Designing a minibinder against a Limnobacter HPt domain-containing protein

A helical tyrosine stands out at this site on the HPt domain-containing protein from unclassified Limnobacter, alongside a hydrophobic patch, several acidic residues and a cysteine-bearing loop.

Target sequence: MDLSNLSTEIDLETTLDRLCGDPALLLEILDMFLDEFLSEHDSLVSRVQAGDYAGVASKAHYFKGAAQNLGLERFHPGVKQLEQAAKEGDASSCIHTLDSLHDVARYILALRKSMQAA

Starting 68-residue minibinder: MSAEEKEEEAEEEIKDLVEEISKYKDKSEKLLKKAEILEKGFKSGEISYSTIRRAIFVLRTKFEALKQ

Co-folded model of the target and the binder:
């Protein structure tokens, strides 16, 4: 299984070591992560707009753990930033960061779809 | 459910999965080794709650397919 398309987004060596050296396991967990984040993006934006910063911080912390374990080199720092912005109650930073994370997640998903079509 | 309760539930779930897989040793040796590695990683804090719950789902799916 060739993971090289993901090397720009994922620290593949470290992540594979963490996930039993199993490329299929990595991809399955990655796909589940992307699906969950993308399905919750609009809800997170709505929570920021409603002032539910504690809820956003909690969810950011949850996604941060998975992003770290998947070695997501752009997503992980972004979700750390989201968690911090939410703890500070900084709505504009939360929204900007959520937009950036959405773009990153969609980019990785597009890479995954191109791997599956080949 | 509290964060502590989720962590305890996840630890019990991966432990139970390891035990179930061990009963199918002839068909499950590679899967068992992976489950044991992930259980240890979760207990040590290397594997987050959000990761282990996805891993449990994946391993349980593979295990159910092996039982057929």
């Amino acid at each position: 299984m060739d993971l090289s398309n993901l090397s720009t987004e994922i620290d593949l060596e470290t992540t594979l070591d963490r996930l039993c050296g199993d490329p299929a396991l990595l991809l399955e967990i990655l796909d589940m992560f992307l699906d969950e984040f993308l399905s919750e993006h609009d809800s997170l934006v709505s929570r920021v707009q409603a002032g539910d910063y504690a809820g956003v911080a909690s969810k950011a912390h949850y996604f941060k753990g998975a992003a770290q374990n998947l070695g997501l080199e752009r997503f992980h720092p972004g979700v750390k930033q989201l968690e911090q912005a939410a703890k500070e109650g900084d709505a504009s930073s939360c929204i900007h960061t959520l937009d950036s994370l959405h773009d990153v997640a969609r980019y990785i998903l597009a890479l995954r779809k191109s791997m599956q079509a080949a | 459910m509290s964060a502590e309760e989720k962590e305890e539930e996840a630890e019990e779930e991966i432990k139970d999965l390891v035990e179930e897989i061990s009963k199918y040793k002839d068909k499950s040796e590679k899967l068992l080794k992976k489950a044991e590695i992930l259980e240890k990683g979760f207990k040590s804090g290397e594997i987050s709650y959000s990761t282990i719950r996805r891993a449990i789902f994946v391993l349980r799916t593979k295990f159910e397919a092996l039982k057929q």

All structures and binding outcomes here come from computation, not measurement.

The binder's first helix meets target loop residues C20 and D22, its connecting loop reaches target R18, G65 and N69, and its second helix lies across the target's helices. Each round makes a substitution in the template, the best design so far. Substituted residues always belong to the binder.

1. Q: F57, in the second helix, rests against target M32. What does F57H do? A: Predicted binding is stronger, and F57H enters the template. Histidine still touches M32, so that contact alone does not explain the gain; a smaller, more polar ring may suit this spot.

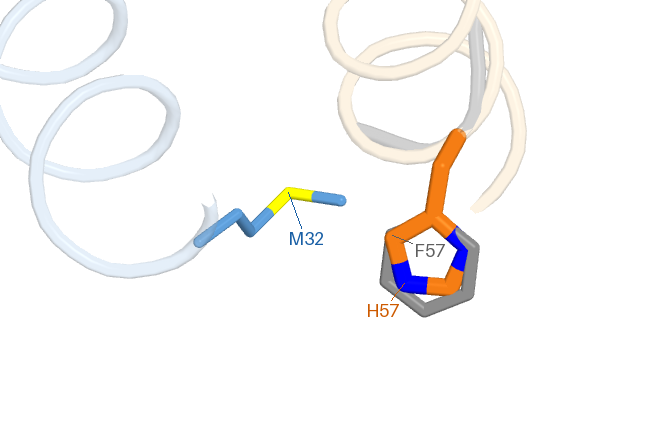
F57H beside target M32, with the old side chain gray, the new one orange and the target blue. Only one of the repeated predictions is pictured each time, with dashes for its possible hydrogen bonds; the discussion ignores those that don't recur across predictions.

2. Q: A55, in the second helix, only grazes target I29. How does A55I fare? A: It is predicted to bind far worse. Isoleucine presses against I29 and binder L38 reaches target L19, but contacts with target D22 and R18 are lost, as is binder R53's salt bridge to target E36. The added bulk probably shifts the binder.

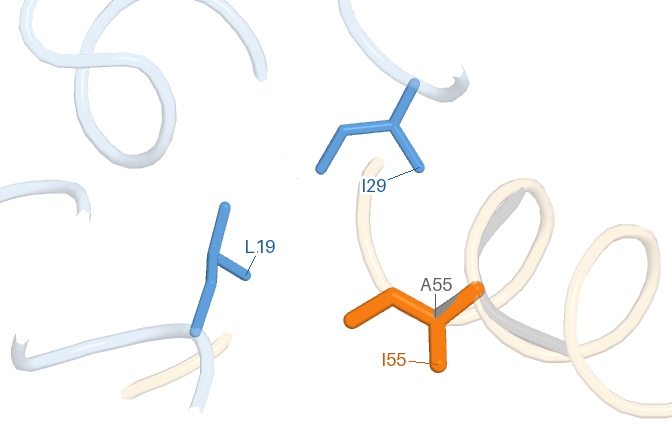
A55I with target L19 and I29.

3. Q: S50, early in the second helix, touches target Y62 and hydrogen-bonds to the backbone of Y62 and A66. What follows from S50A? A: Predicted binding is about the same, so serine stays. Alanine gives up the hydrogen bonds but nestles against both residues, suggesting that close packing can compensate.

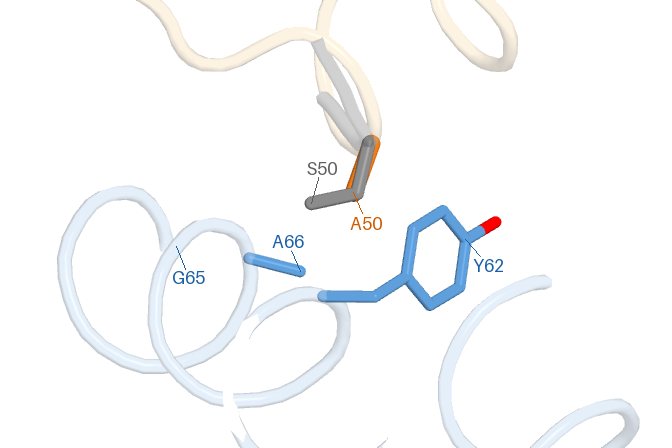
S50A with target Y62, G65 and A66.

4. Q: R54, in the second helix, lies across target I29, M32 and F33 and forms a salt bridge with E36. What does R54V bring? A: A predicted loss. Valine keeps I29 and M32 but misses F33 and E36, and binder R53 stops packing against target Y62. Valine seems too short to span the patch.

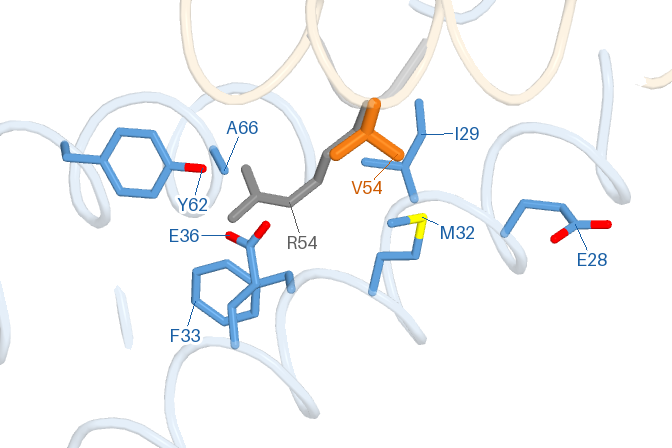
R54V with target I29, M32, F33 and E36.

5. Q: S50I replaces the serine bonded to the backbone of target Y62 and A66. What happens? A: Predicted binding is much weaker. Isoleucine touches Y62 without those bonds. Binder E46 gains contact with target R18, but binder I47, S48 and Y49 lose their respective links to R18, G65 and Y62. The branched side chain probably crowds this close approach.

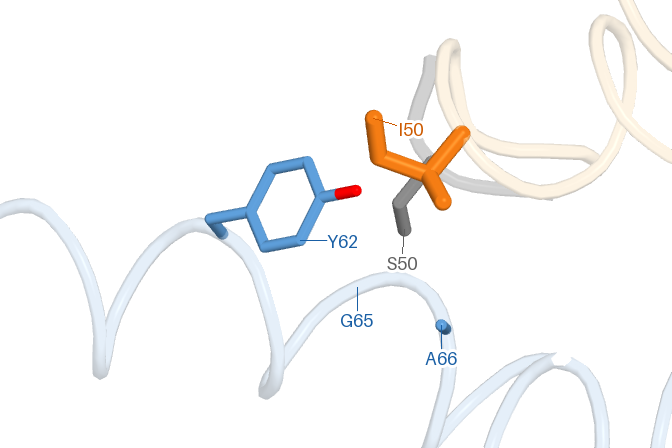
S50I beside target Y62, G65 and A66.

6. Q: How does S50R fare in that same position against target Y62 and A66? A: It is computed to be strongly unfavorable. No reliable bound arrangement emerges, so new contacts cannot be assigned. Taken with alanine and isoleucine, the result suggests room for only a small side chain.

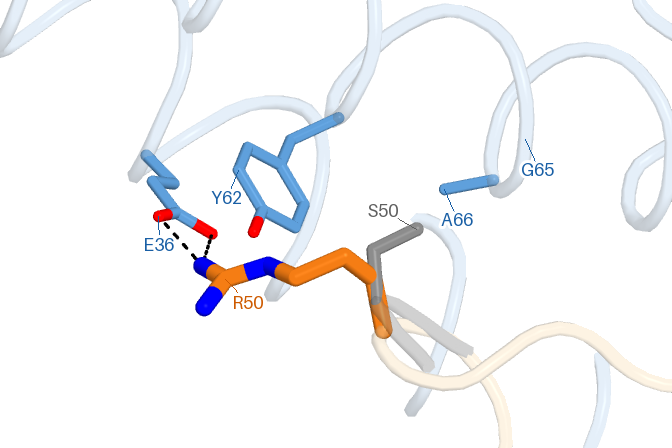
S50R with target E36, Y62, G65 and A66.

7. Q: K62, late in the second helix, forms a salt bridge with target E28. What is the effect of K62L? A: The predicted loss is large, and the binder cannot be placed with confidence. Leucine has no charge to pair with E28, which may remove an anchor for this end of the helix.

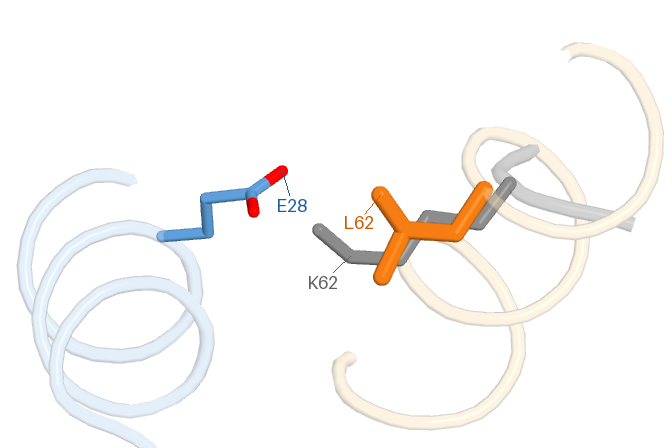
K62L laid onto the earlier design's pose, near target E28.

8. Q: R54W replaces the arginine spanning target I29, M32, F33 and E36. How does it compare? A: Predicted binding is essentially unchanged, and the template stands. Tryptophan covers those residues, adds target Y62 and A66, and hydrogen-bonds to E36. Broader coverage may just offset losing the salt bridge and binder R53's packing against Y62.

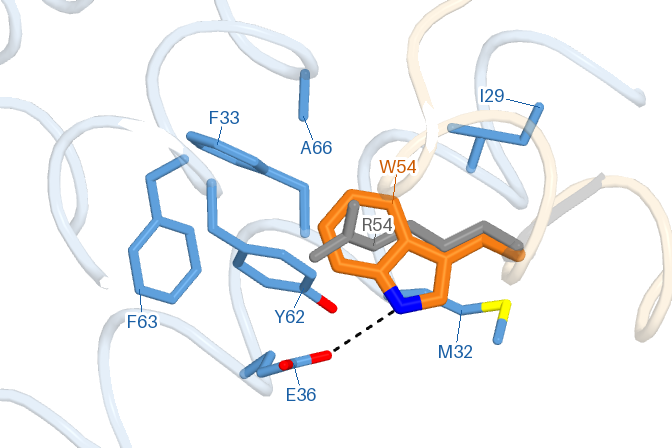
R54W with target I29, M32, F33, E36, Y62 and A66.

9. Q: A55 makes only glancing contact with target I29. What does A55L do? A: The variant is predicted to bind much worse. Leucine reaches target L19, L25 and I29, but binder K34 loses packing against target D22, and binder R53 loses its E36 salt bridge and Y62 packing. Local contact apparently comes at the expense of overall fit.

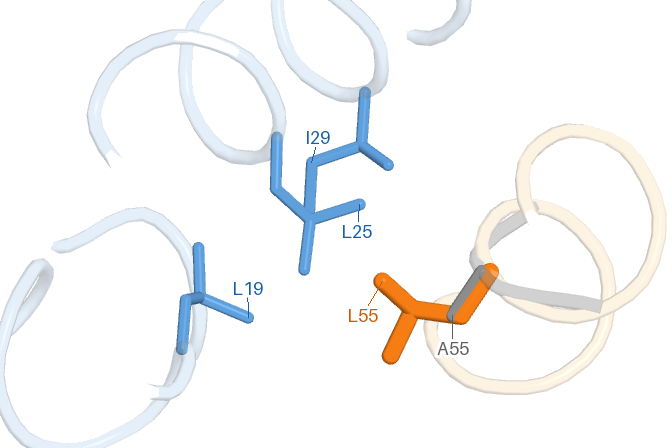
A55L with target L19, L25 and I29.

10. Q: T51, in the second helix, touches and hydrogen-bonds to target N69. What comes of T51N? A: A large predicted loss. Asparagine keeps N69 and adds a bond to target A66's backbone, while binder L38 meets target L25. However, links to target D22, R18 and G65 disappear, suggesting that accommodating the longer amide unsettles the interface.

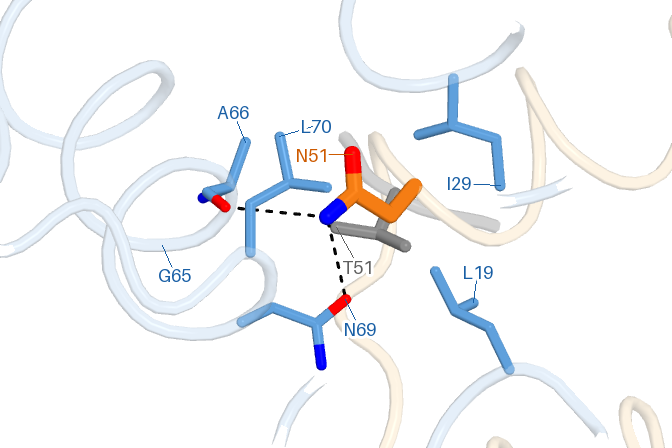
T51N with target G65, A66 and N69.

11. Q: E46, in the connecting loop, hydrogen-bonds through its backbone to target N69. How does E46W fare? A: Predicted binding is far weaker, with no dependable model of the complex. A backbone bond does not explain this; the bulky ring or lost charge might disturb the loop.

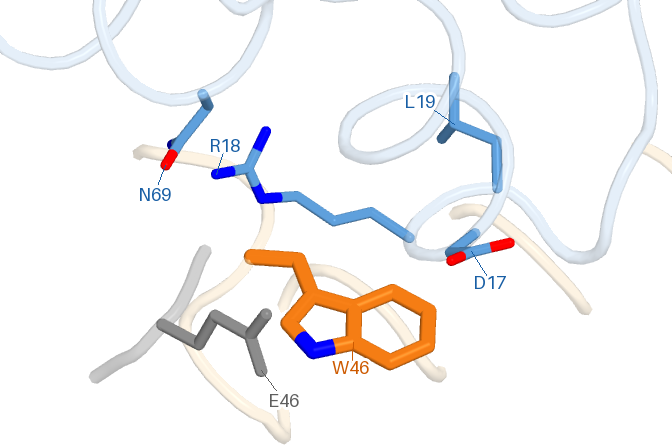
E46W with target D17, R18, L19 and N69.

12. Q: What happens when A55V replaces the alanine that brushes target I29? A: It is computed to be highly unfavorable. Valine also only brushes I29, so the contacts offer no explanation. As with isoleucine and leucine, extra bulk may hinder how the helix settles.

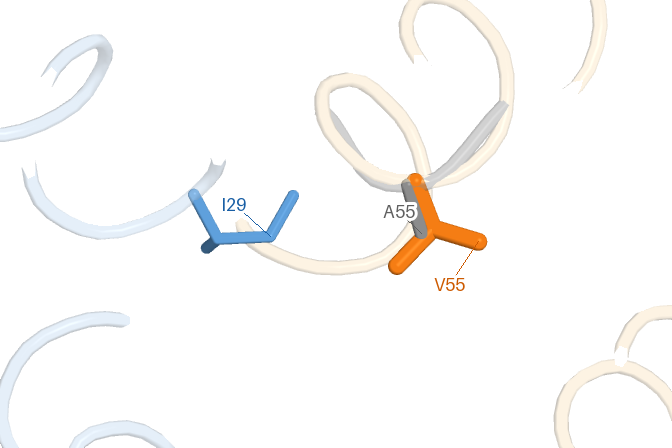
A55V beside target I29.

13. Q: V58, in the second helix, sits against target L25 and E28. What does V58H do? A: Predicted binding weakens sharply. Histidine keeps both contacts, adds target A24 and hydrogen-bonds to E28, while binder K62 loses its salt bridge there. The polar ring may compete with lysine and suit L25 poorly.

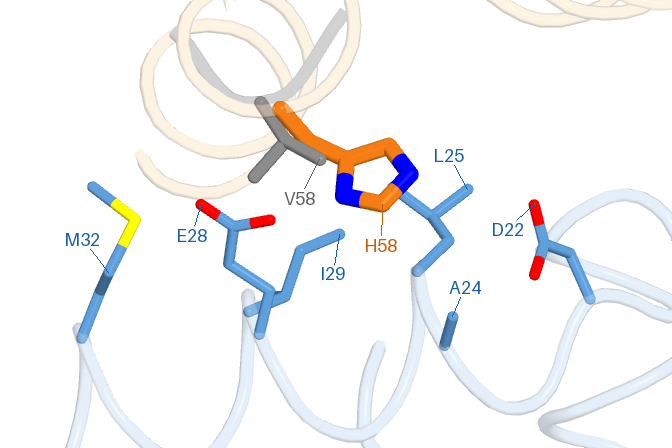
V58H with target A24, L25 and E28.

14. Q: V58N changes the same valine beside target L25 and E28. What is the result? A: It is predicted to bind far worse. Asparagine touches both and hydrogen-bonds to E28, with no loss seen elsewhere. Together with histidine, this suggests that a hydrogen bond cannot replace nonpolar packing here.

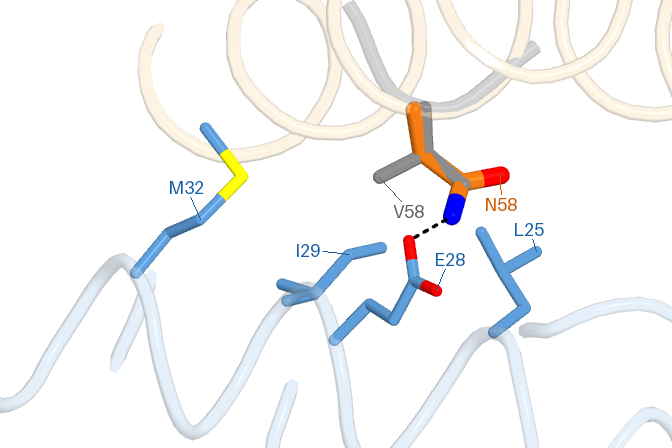
V58N with target L25, E28, I29 and M32.

15. Q: R54 covers target I29, M32 and F33 and pairs with E36. How does R54Q compare? A: Predicted binding is weaker. Glutamine retains I29 and M32 and hydrogen-bonds to E36; binder E46 gains target R18, while binder R53 loses packing against target Y62. Like valine, glutamine misses F33, a plausible cause.

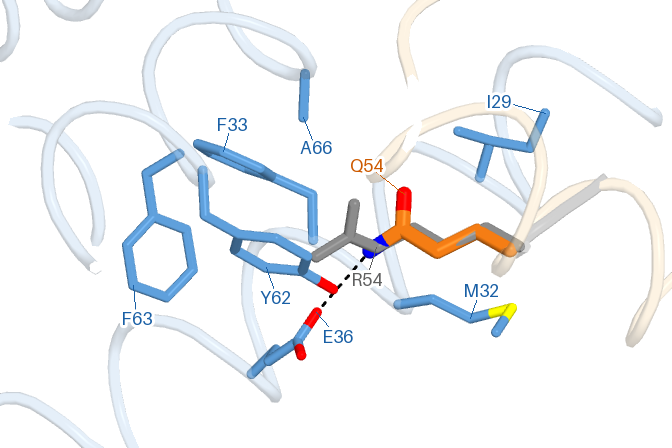
R54Q with target I29, M32, F33 and E36.

16. Q: L38, in the first helix, leans on target C20. What follows from L38Y? A: The substitution brings a large predicted loss. Tyrosine touches target L19, C20, L25 and I29 and bonds to L19's backbone, but binder I47 loses target R18. Fitting this polar-tipped ring among nonpolar residues may cost more than it returns.

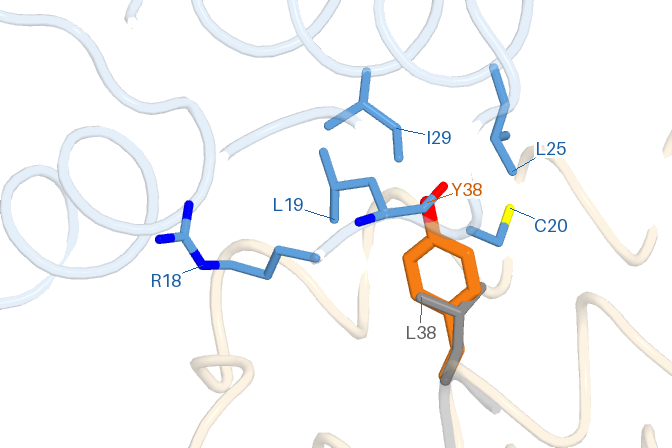
L38Y with target R18, L19, C20, L25 and I29.

17. Q: R54Y replaces the arginine contacting target I29, M32, F33 and E36. What happens? A: It is predicted to bind better, and R54Y joins F57H in the template. Tyrosine keeps those partners, adds target A66 and hydrogen-bonds to E36, although binder R53 loses packing against target Y62. The ring reaches F33, unlike valine or glutamine, and may fit more easily than tryptophan.

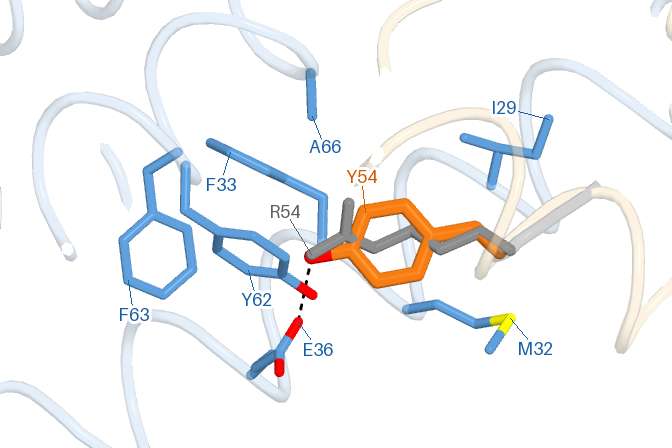
R54Y with target I29, M32, F33, E36 and A66.

18. Q: With Y54 in the binder, A55 still only grazes target I29. What does A55I do now? A: Predicted binding is weaker. Isoleucine meets I29, and again binder L38 gains target L19 while binder I47 loses R18. The recurring trade suggests that bulk still displaces the binder.

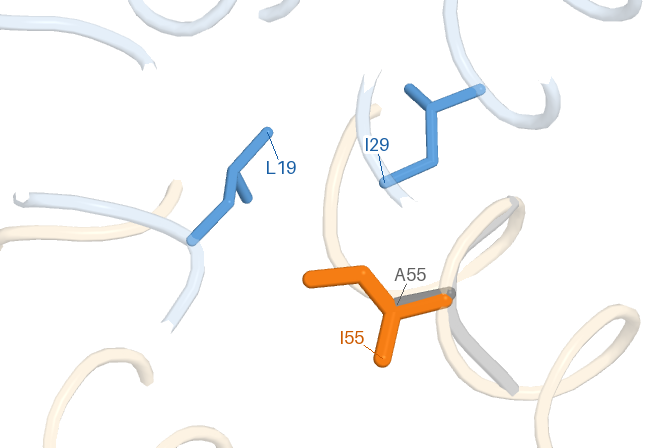
A55I beside target L19 and I29.

19. Q: L38 rests against target C20. How does L38F fare? A: Predicted binding holds about level, so leucine stays. Phenylalanine touches target L19, C20, L25 and I29, as tyrosine does. This points to the hydroxyl as tyrosine's problem, although the two rounds use different templates.

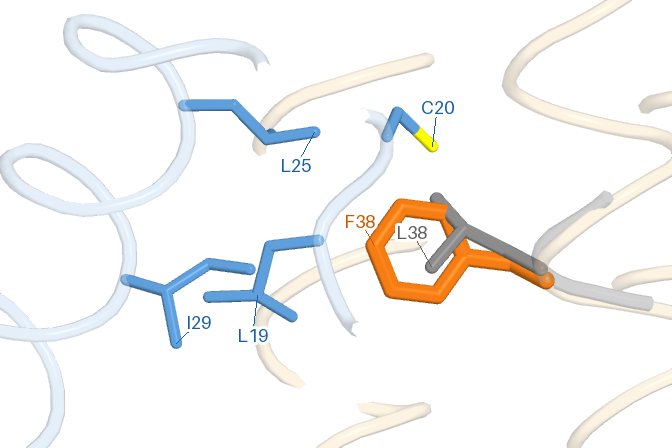
L38F with target L19, C20, L25 and I29.

The best design is F57H+R54Y, which has a confidently modelled interface and is predicted to bind far better than the start.

Final sequence: MSAEEKEEEAEEEIKDLVEEISKYKDKSEKLLKKAEILEKGFKSGEISYSTIRYAIHVLRTKFEALKQ

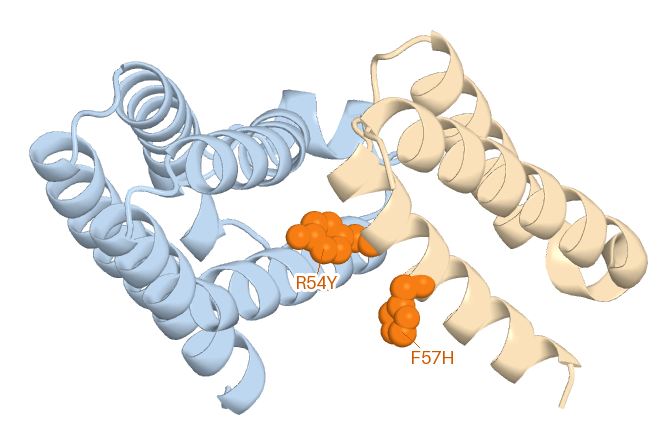
The final complex, with the target pale blue, the binder pale orange and the F57H+R54Y side chains as orange spheres.

The predictions favor a side chain at binder position 54 that spans target I29, M32 and F33 and offers E36 a polar partner. Tyrosine does best, ahead of arginine and tryptophan. They also favor histidine at 57 against target M32, nonpolar valine at 58 against L25, and positively charged lysine at 62 opposite E28. Binder position 38 suits nonpolar leucine or phenylalanine beside target C20. Binder K34, S48 and R53 supply polar links to target D22, N69 and E36, respectively, though none is varied here.

The predictions also favor keeping binder positions small where space seems tight, with serine or alanine at 50 and alanine at 55, and retaining E46 and T51 beside target N69. They argue against bulk at 50 or 55, shorter side chains at 54, and polar groups at 38 or 58, even when these add contacts.